# Mutating a nanobody against a DsbD N-terminal domain-containing protein

The target, a bacterial thiol:disulfide interchange protein DsbD N-terminal domain-containing protein: MTSVRLFVRPARNLCLAIAAACVPFVPATNSQVPSGRDVVKPEVYASMEPAGRGSAFQIAVVMNIRPGFHVNAREKSEEYLIATDLKAQLPSGFTSGDVVYPKGKLETFTFSKKPLNVYQGTVILRLPVNALATAPLGEQHIPLKLRYQACSTELCLPPTSLPLDAVVNIASASEAKPAHSEIFAKQ

The starting nanobody: QVKLEESGGGLVQAGGSLRLSCAASGRTDKIAYMGWFRQTPGKERELVAAIRWKTGRAHYADSVKGRFTISRDNAKSTVYLQMNSLKPEDTAVYYCAATQKFFIFEYWGPGTQVTVSS

Numbering is sequential along each chain. All structures and effects were predicted rather than measured, and real binding may differ.

The site combined strands and loops. Nanobody Ala58 and Tyr60 made backbone hydrogen bonds with target strand Thr29–Val33. Nanobody Tyr33, Phe37, Leu47, Arg57 and His59 met target loop Glu154–Pro158, while CDR3 reached target Tyr80 and Phe111. Below, residues belong to the nanobody unless marked as the target's.

## Arg52→Leu, Ala58→Thr, Ile104→Val

In CDR2, Arg52 had no steady contact, while Ala58 bonded to the backbone of target Thr29 and Ser31. In CDR3, Ile104 rested against target Tyr80 and Leu81. The mutant's predicted association was disfavored relative to the starting design. No reliable pose emerged to explain why.

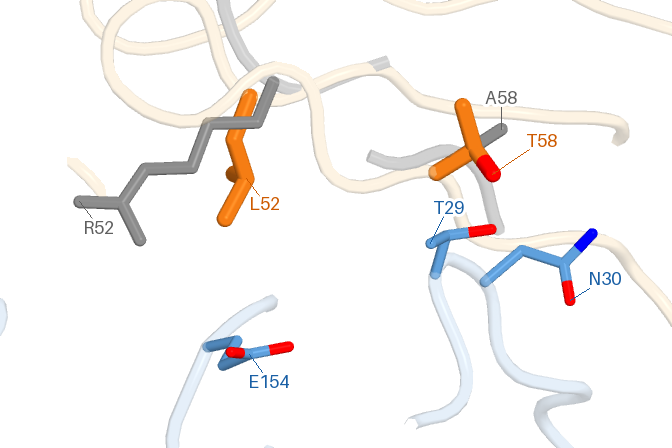
Ala58→Thr and Arg52→Leu near target Thr29, Asn30 and Glu154, with old side chains gray, new ones orange and target residues blue. These views use one predicted model apiece and draw its polar contacts as dashes; only those that persist from model to model count as bonds in the text.

## Lys30→Ser, Arg52→Leu, Ala58→Thr

The same CDR2 pair came with a mutation of Lys30, a CDR1 residue without a steady partner. This mutant was predicted to bind more weakly than the starting design. Leu52 met target Glu154, but Thr58 only grazed the target strand, losing its backbone bonds. Threonine's branched side chain may have fitted poorly there.

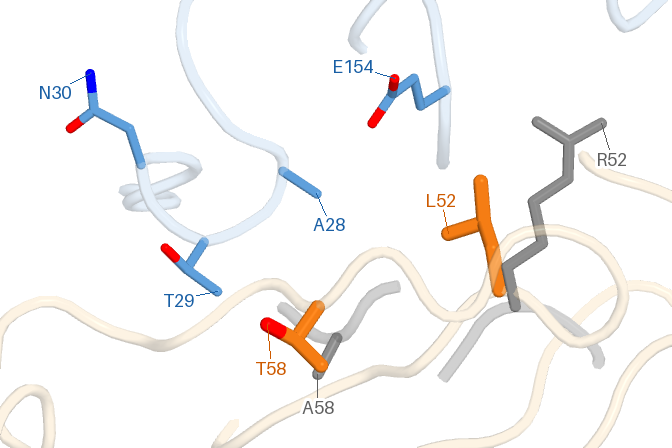
Ala58→Thr and Arg52→Leu beside target Thr29, Asn30 and Glu154.

## Arg57→His, Lys101→Gln, Phe102→Leu

Arg57 in CDR2 formed a salt bridge with target Glu154. In CDR3, Lys101 brushed target Tyr80 and Phe102 lay against target Phe111. Next to the starting design, the mutant was expected to bind far worse. Its placement was uncertain. Histidine, shorter and mostly neutral, probably could not preserve the bridge, although the other mutations may have contributed.

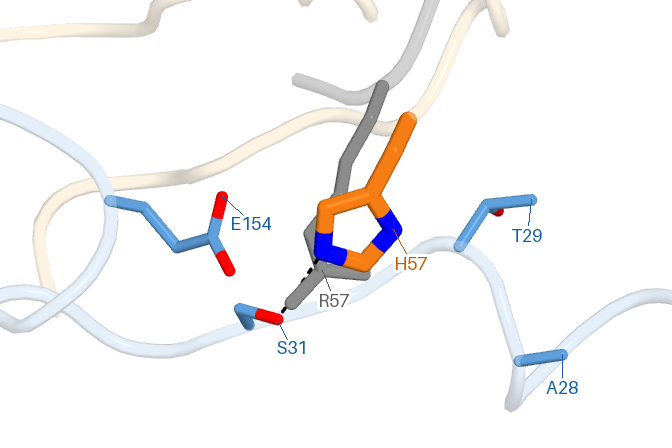
Arg57→His with target Thr29, Ser31 and Glu154.

## Tyr33→Arg, Phe103→Tyr, Ile104→Val

Tyr33 in CDR1 hydrogen-bonded to the backbone of target Glu154. Phe103 contacted target Phe111, Ser112, Leu116 and Cys156, and Ile104 target Tyr80 and Leu81. In the prediction, this mutant performed far worse than the starting design. It found no dependable pose, perhaps because the added charge or hydroxyl lacked a partner.

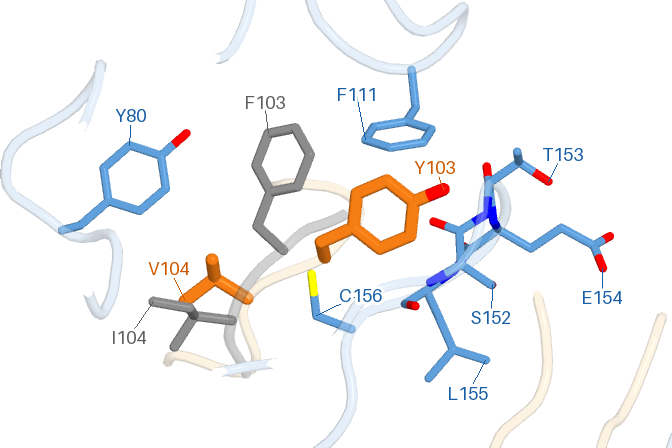
Phe103→Tyr and Ile104→Val overlaid on the earlier pose, near target Tyr80, Phe111 and Cys156.

## Arg52→Leu, Ala58→Thr

Here the unengaged Arg52 and strand-pairing Ala58 were the only residues changed. The pair was a setback for predicted binding. Thr58 kept the backbone bond to target Ser31 but not Thr29, and Leu52 merely skimmed target Phe111 and Glu154. New hydrogen bonds from Tyr33 and His59 apparently did not compensate.

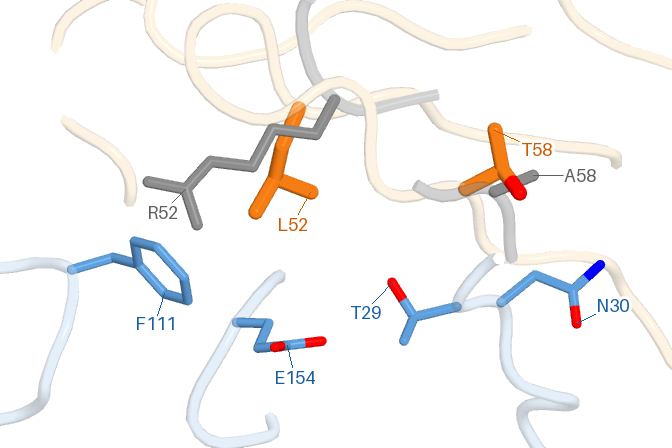
Ala58→Thr and Arg52→Leu with target Thr29, Asn30, Phe111 and Glu154.

## Tyr33→Thr, Lys101→Phe

Tyr33 bonded to the backbone of target Glu154, and Lys101 lightly touched target Tyr80. These mutations greatly hindered modelled binding. No trustworthy pose resulted; threonine may have been too short to reach that backbone.

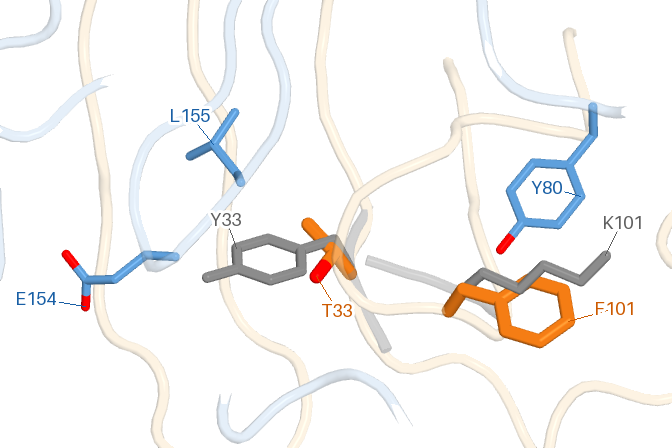
Lys101→Phe and Tyr33→Thr overlaid on the earlier pose, near target Tyr80, Glu154 and Leu155.

## Arg57→Tyr, Ala58→Leu, Phe102→Ser

The old residues engaged target Glu154, the target strand and target Phe111, respectively. Predicted association was about on par with the starting design, which remained the best design so far. The nanobody sat differently, however: Tyr57 met target His141, while Leu58 and Ser102 had no steady partners. The tie therefore said little about what the original site tolerated.

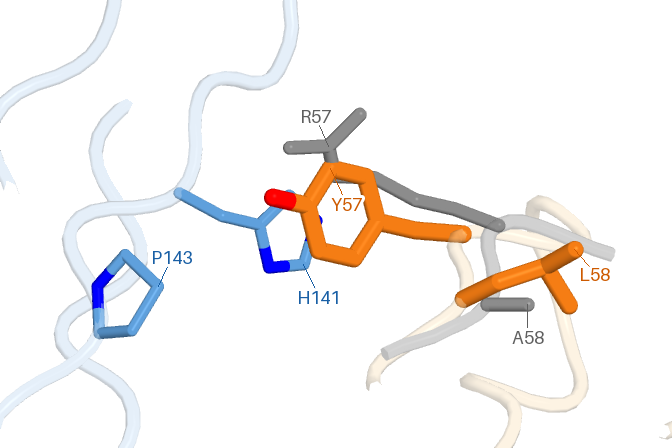
Arg57→Tyr and Ala58→Leu near target His141 and Pro143, with the old binder overlaid on the new pose.

## Asp29→Ser, Phe103→Pro, Ile104→Val

Asp29 in CDR1 had no steady contact, Phe103 occupied the patch around target Phe111, and Ile104 met target Tyr80 and Leu81. This mutant was predicted to bind more strongly, and all three mutations were carried forward. Pro103 contacted target Tyr80, Leu81 and Cys156, Val104 retained target Tyr80, and Ser29 stayed unengaged. Proline may have stiffened CDR3 in a useful shape, though its effect was not isolated.

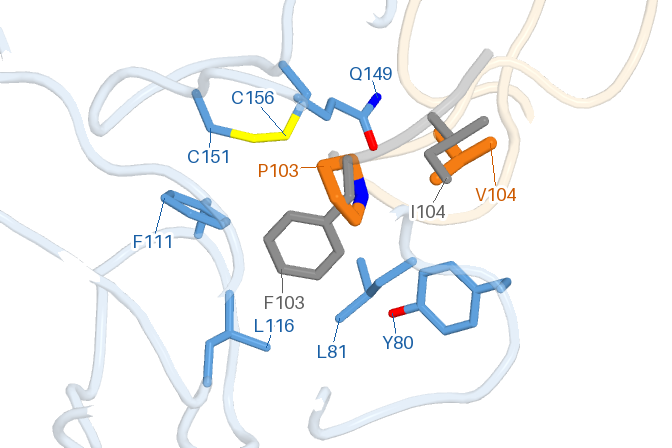
Phe103→Pro and Ile104→Val among target Tyr80, Leu81, Phe111 and Cys156.

## Tyr33→Ser, Ala58→Thr, Lys101→Arg

Tyr33 and Ala58 bonded to the backbone of target Glu154 and Ser31, respectively; Lys101 now had no steady contact. Next to the best design so far, the mutant was expected to bind far worse. It could not be placed reliably. Serine, like threonine, may have lacked the reach needed at position 33.

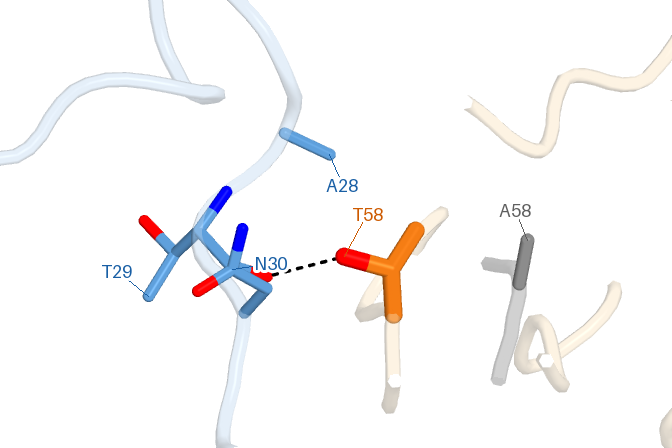
Ala58→Thr beside target Ala28, Thr29 and Asn30.

## Arg52→Leu, Ala58→Thr, Gln100→Val

Neither Arg52 nor CDR3's Gln100 had a steady partner, while Ala58 paired with target Ser31. In the model, this mutant performed far worse than the best design so far. Leu52 and Val100 stayed unengaged, and Thr58 kept its pairing and added a hydrogen bond to target Asn30. However, Arg57 and Asp62 lost their bonds to target Thr29 and Val33, suggesting a poorer fit along the strand.

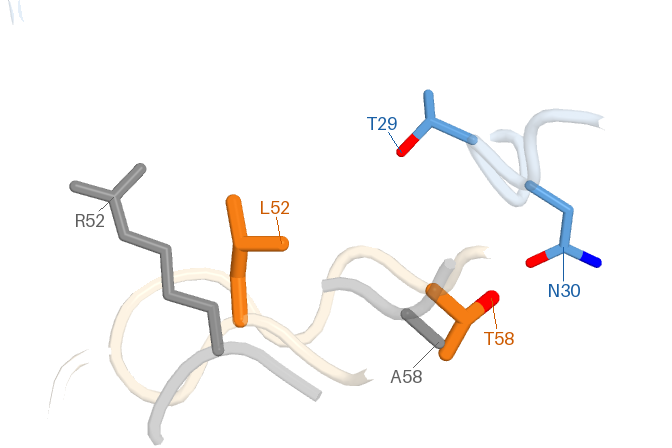
Ala58→Thr and Arg52→Leu with target Thr29 and Asn30.

## Ala50→Thr, Ala58→Pro, Val104→Ala

Ala50 in CDR2 grazed target Leu155, Ala58 paired with target Ser31, and Val104 leaned on target Tyr80. The mutations were a large setback for predicted binding, leaving no credible pose. Proline lacks a backbone NH and suits strands poorly, so it plausibly disrupted the pairing.

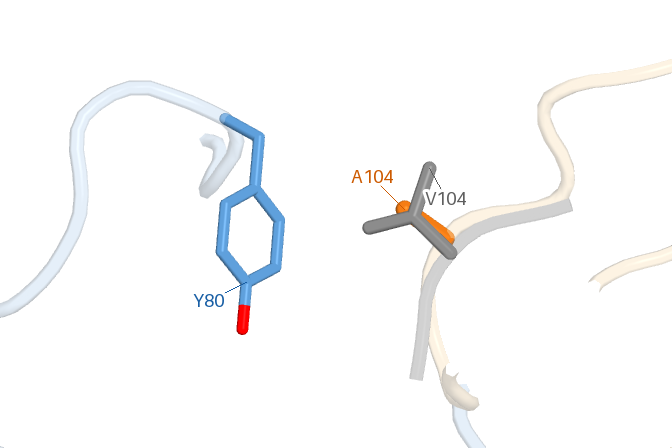
Val104→Ala overlaid on the earlier pose, beside target Tyr80.

## Tyr33→Gln, Phe102→Arg, Val104→Ile

Tyr33 bonded to target Glu154, Phe102 contacted target Phe111, Glu154 and Leu155, and Val104 met target Tyr80. Together the mutations helped predicted binding and were kept. Arg102 and Ile104 both lay against target Tyr80. Gln33 only brushed target Glu154 and Leu155, but Arg52 gained a bond to the backbone of target Glu154. Arginine's flat, charged end suits aromatic rings, which may have offset Pro103 losing target Leu81 and Cys156.

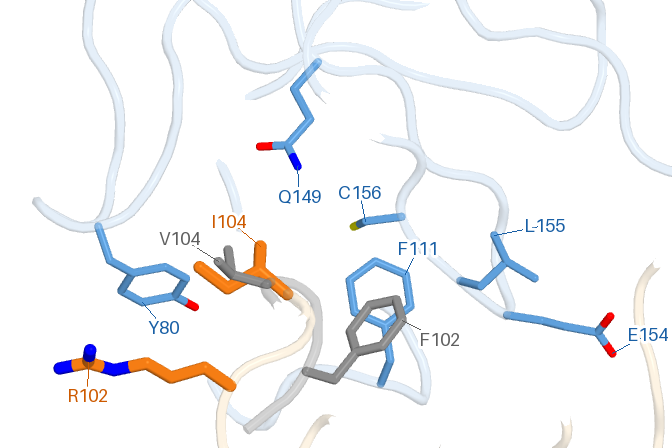
Phe102→Arg and Val104→Ile with target Tyr80, Phe111 and Glu154.

## Arg102→Val, Phe105→Leu

Arg102 rested on target Tyr80, and Phe105 in CDR3 skimmed target Cys156. Predicted association was strongly disfavored relative to the best design so far. Val102 met target Phe111 instead, and Leu105 grazed target Pro158. Arg57 and Ala58 lost contacts with target Thr29 and Asn30, suggesting that the disturbance spread beyond CDR3.

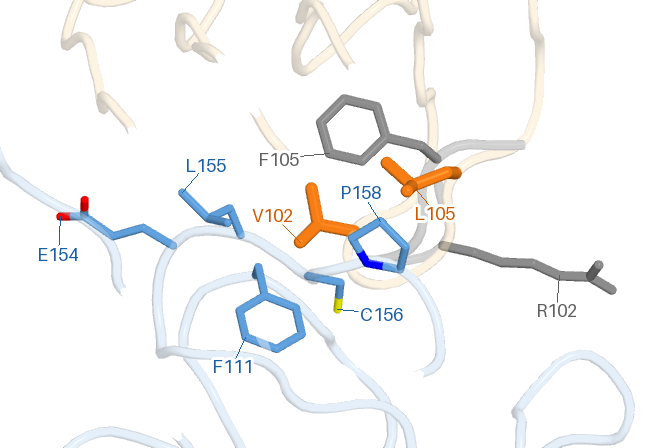
Arg102→Val and Phe105→Leu near target Phe111, Cys156 and Pro158, with the old binder overlaid on the new pose.

## Arg52→Tyr, Arg57→His, Pro103→Trp

Both arginines held target Glu154, Arg57 also bonded to target Thr29, and Pro103 touched target Tyr80 and Phe111. This mutant was predicted to bind far more weakly than the best design so far. Without a reliable pose, lost arginine bonds and tryptophan's bulk both remained possible causes.

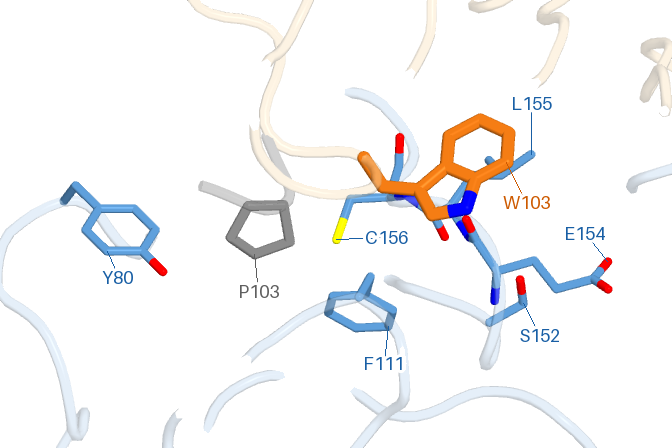
Pro103→Trp overlaid on the earlier pose, among target Tyr80, Phe111 and Glu154.

## Ala32→Tyr, Ile104→Val

Ala32 in CDR1 had no steady contact, and Ile104 lay against target Tyr80. Next to the best design so far, the mutant was expected to bind better, and both mutations were kept. Tyr32 reached target Phe111 and Val104 retained target Tyr80, although Arg52 lost its bond to target Glu154. The added aromatic packing was a likely, but not isolated, cause.

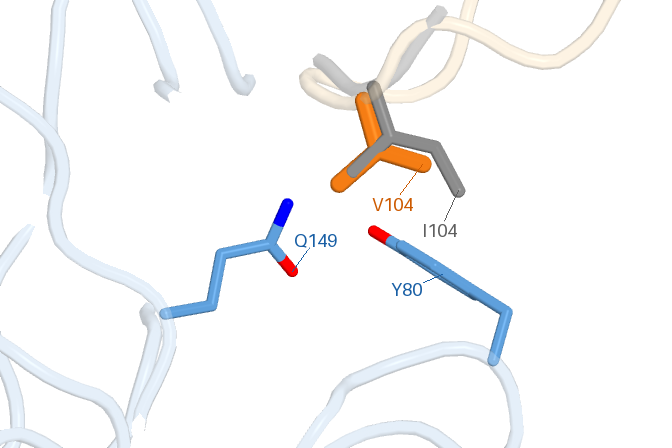
Ile104→Val beside target Tyr80 and Gln149.

## The best design and what the target favors

The overall best carried Asp29→Ser, Ala32→Tyr, Tyr33→Gln, Phe102→Arg, Phe103→Pro and Ile104→Val. It had a confidently modelled interface and was predicted to bind far better than the starting design.

Its sequence: QVKLEESGGGLVQAGGSLRLSCAASGRTSKIYQMGWFRQTPGKERELVAAIRWKTGRAHYADSVKGRFTISRDNAKSTVYLQMNSLKPEDTAVYYCAATQKRPVFEYWGPGTQVTVSS

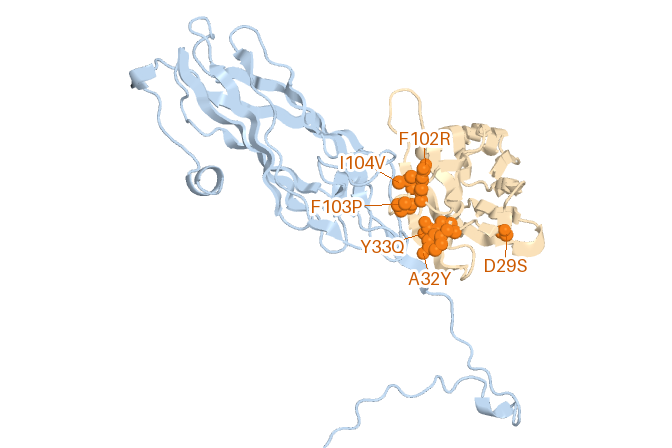
The whole final complex, with the target pale blue, the nanobody pale orange and side chains that differ from the start as orange spheres.

The predictions favored backbone pairing of Ala58 and Tyr60 with the target strand, supported by polar Asp62 and Lys65 at target Gln32. They favored charge partners, Arg57 for target Glu154 and Glu44 for target Arg147, and a long, neutral hydrogen-bonding side chain at position 33. Nonpolar Phe37, Leu47, Ala50 and Phe105, with His59, covered target Leu155, Leu157 and Pro158. Target Tyr80 and Phe111 were best served by tyrosine at 32, arginine at 102, proline at 103 and valine or isoleucine at 104.

The predictions disfavored mutants with threonine or proline at 58, histidine at 57, leucine at 52, a short or charged residue at 33, or tyrosine or tryptophan at 103. Each came with other mutations, so these are cautions drawn from combinations.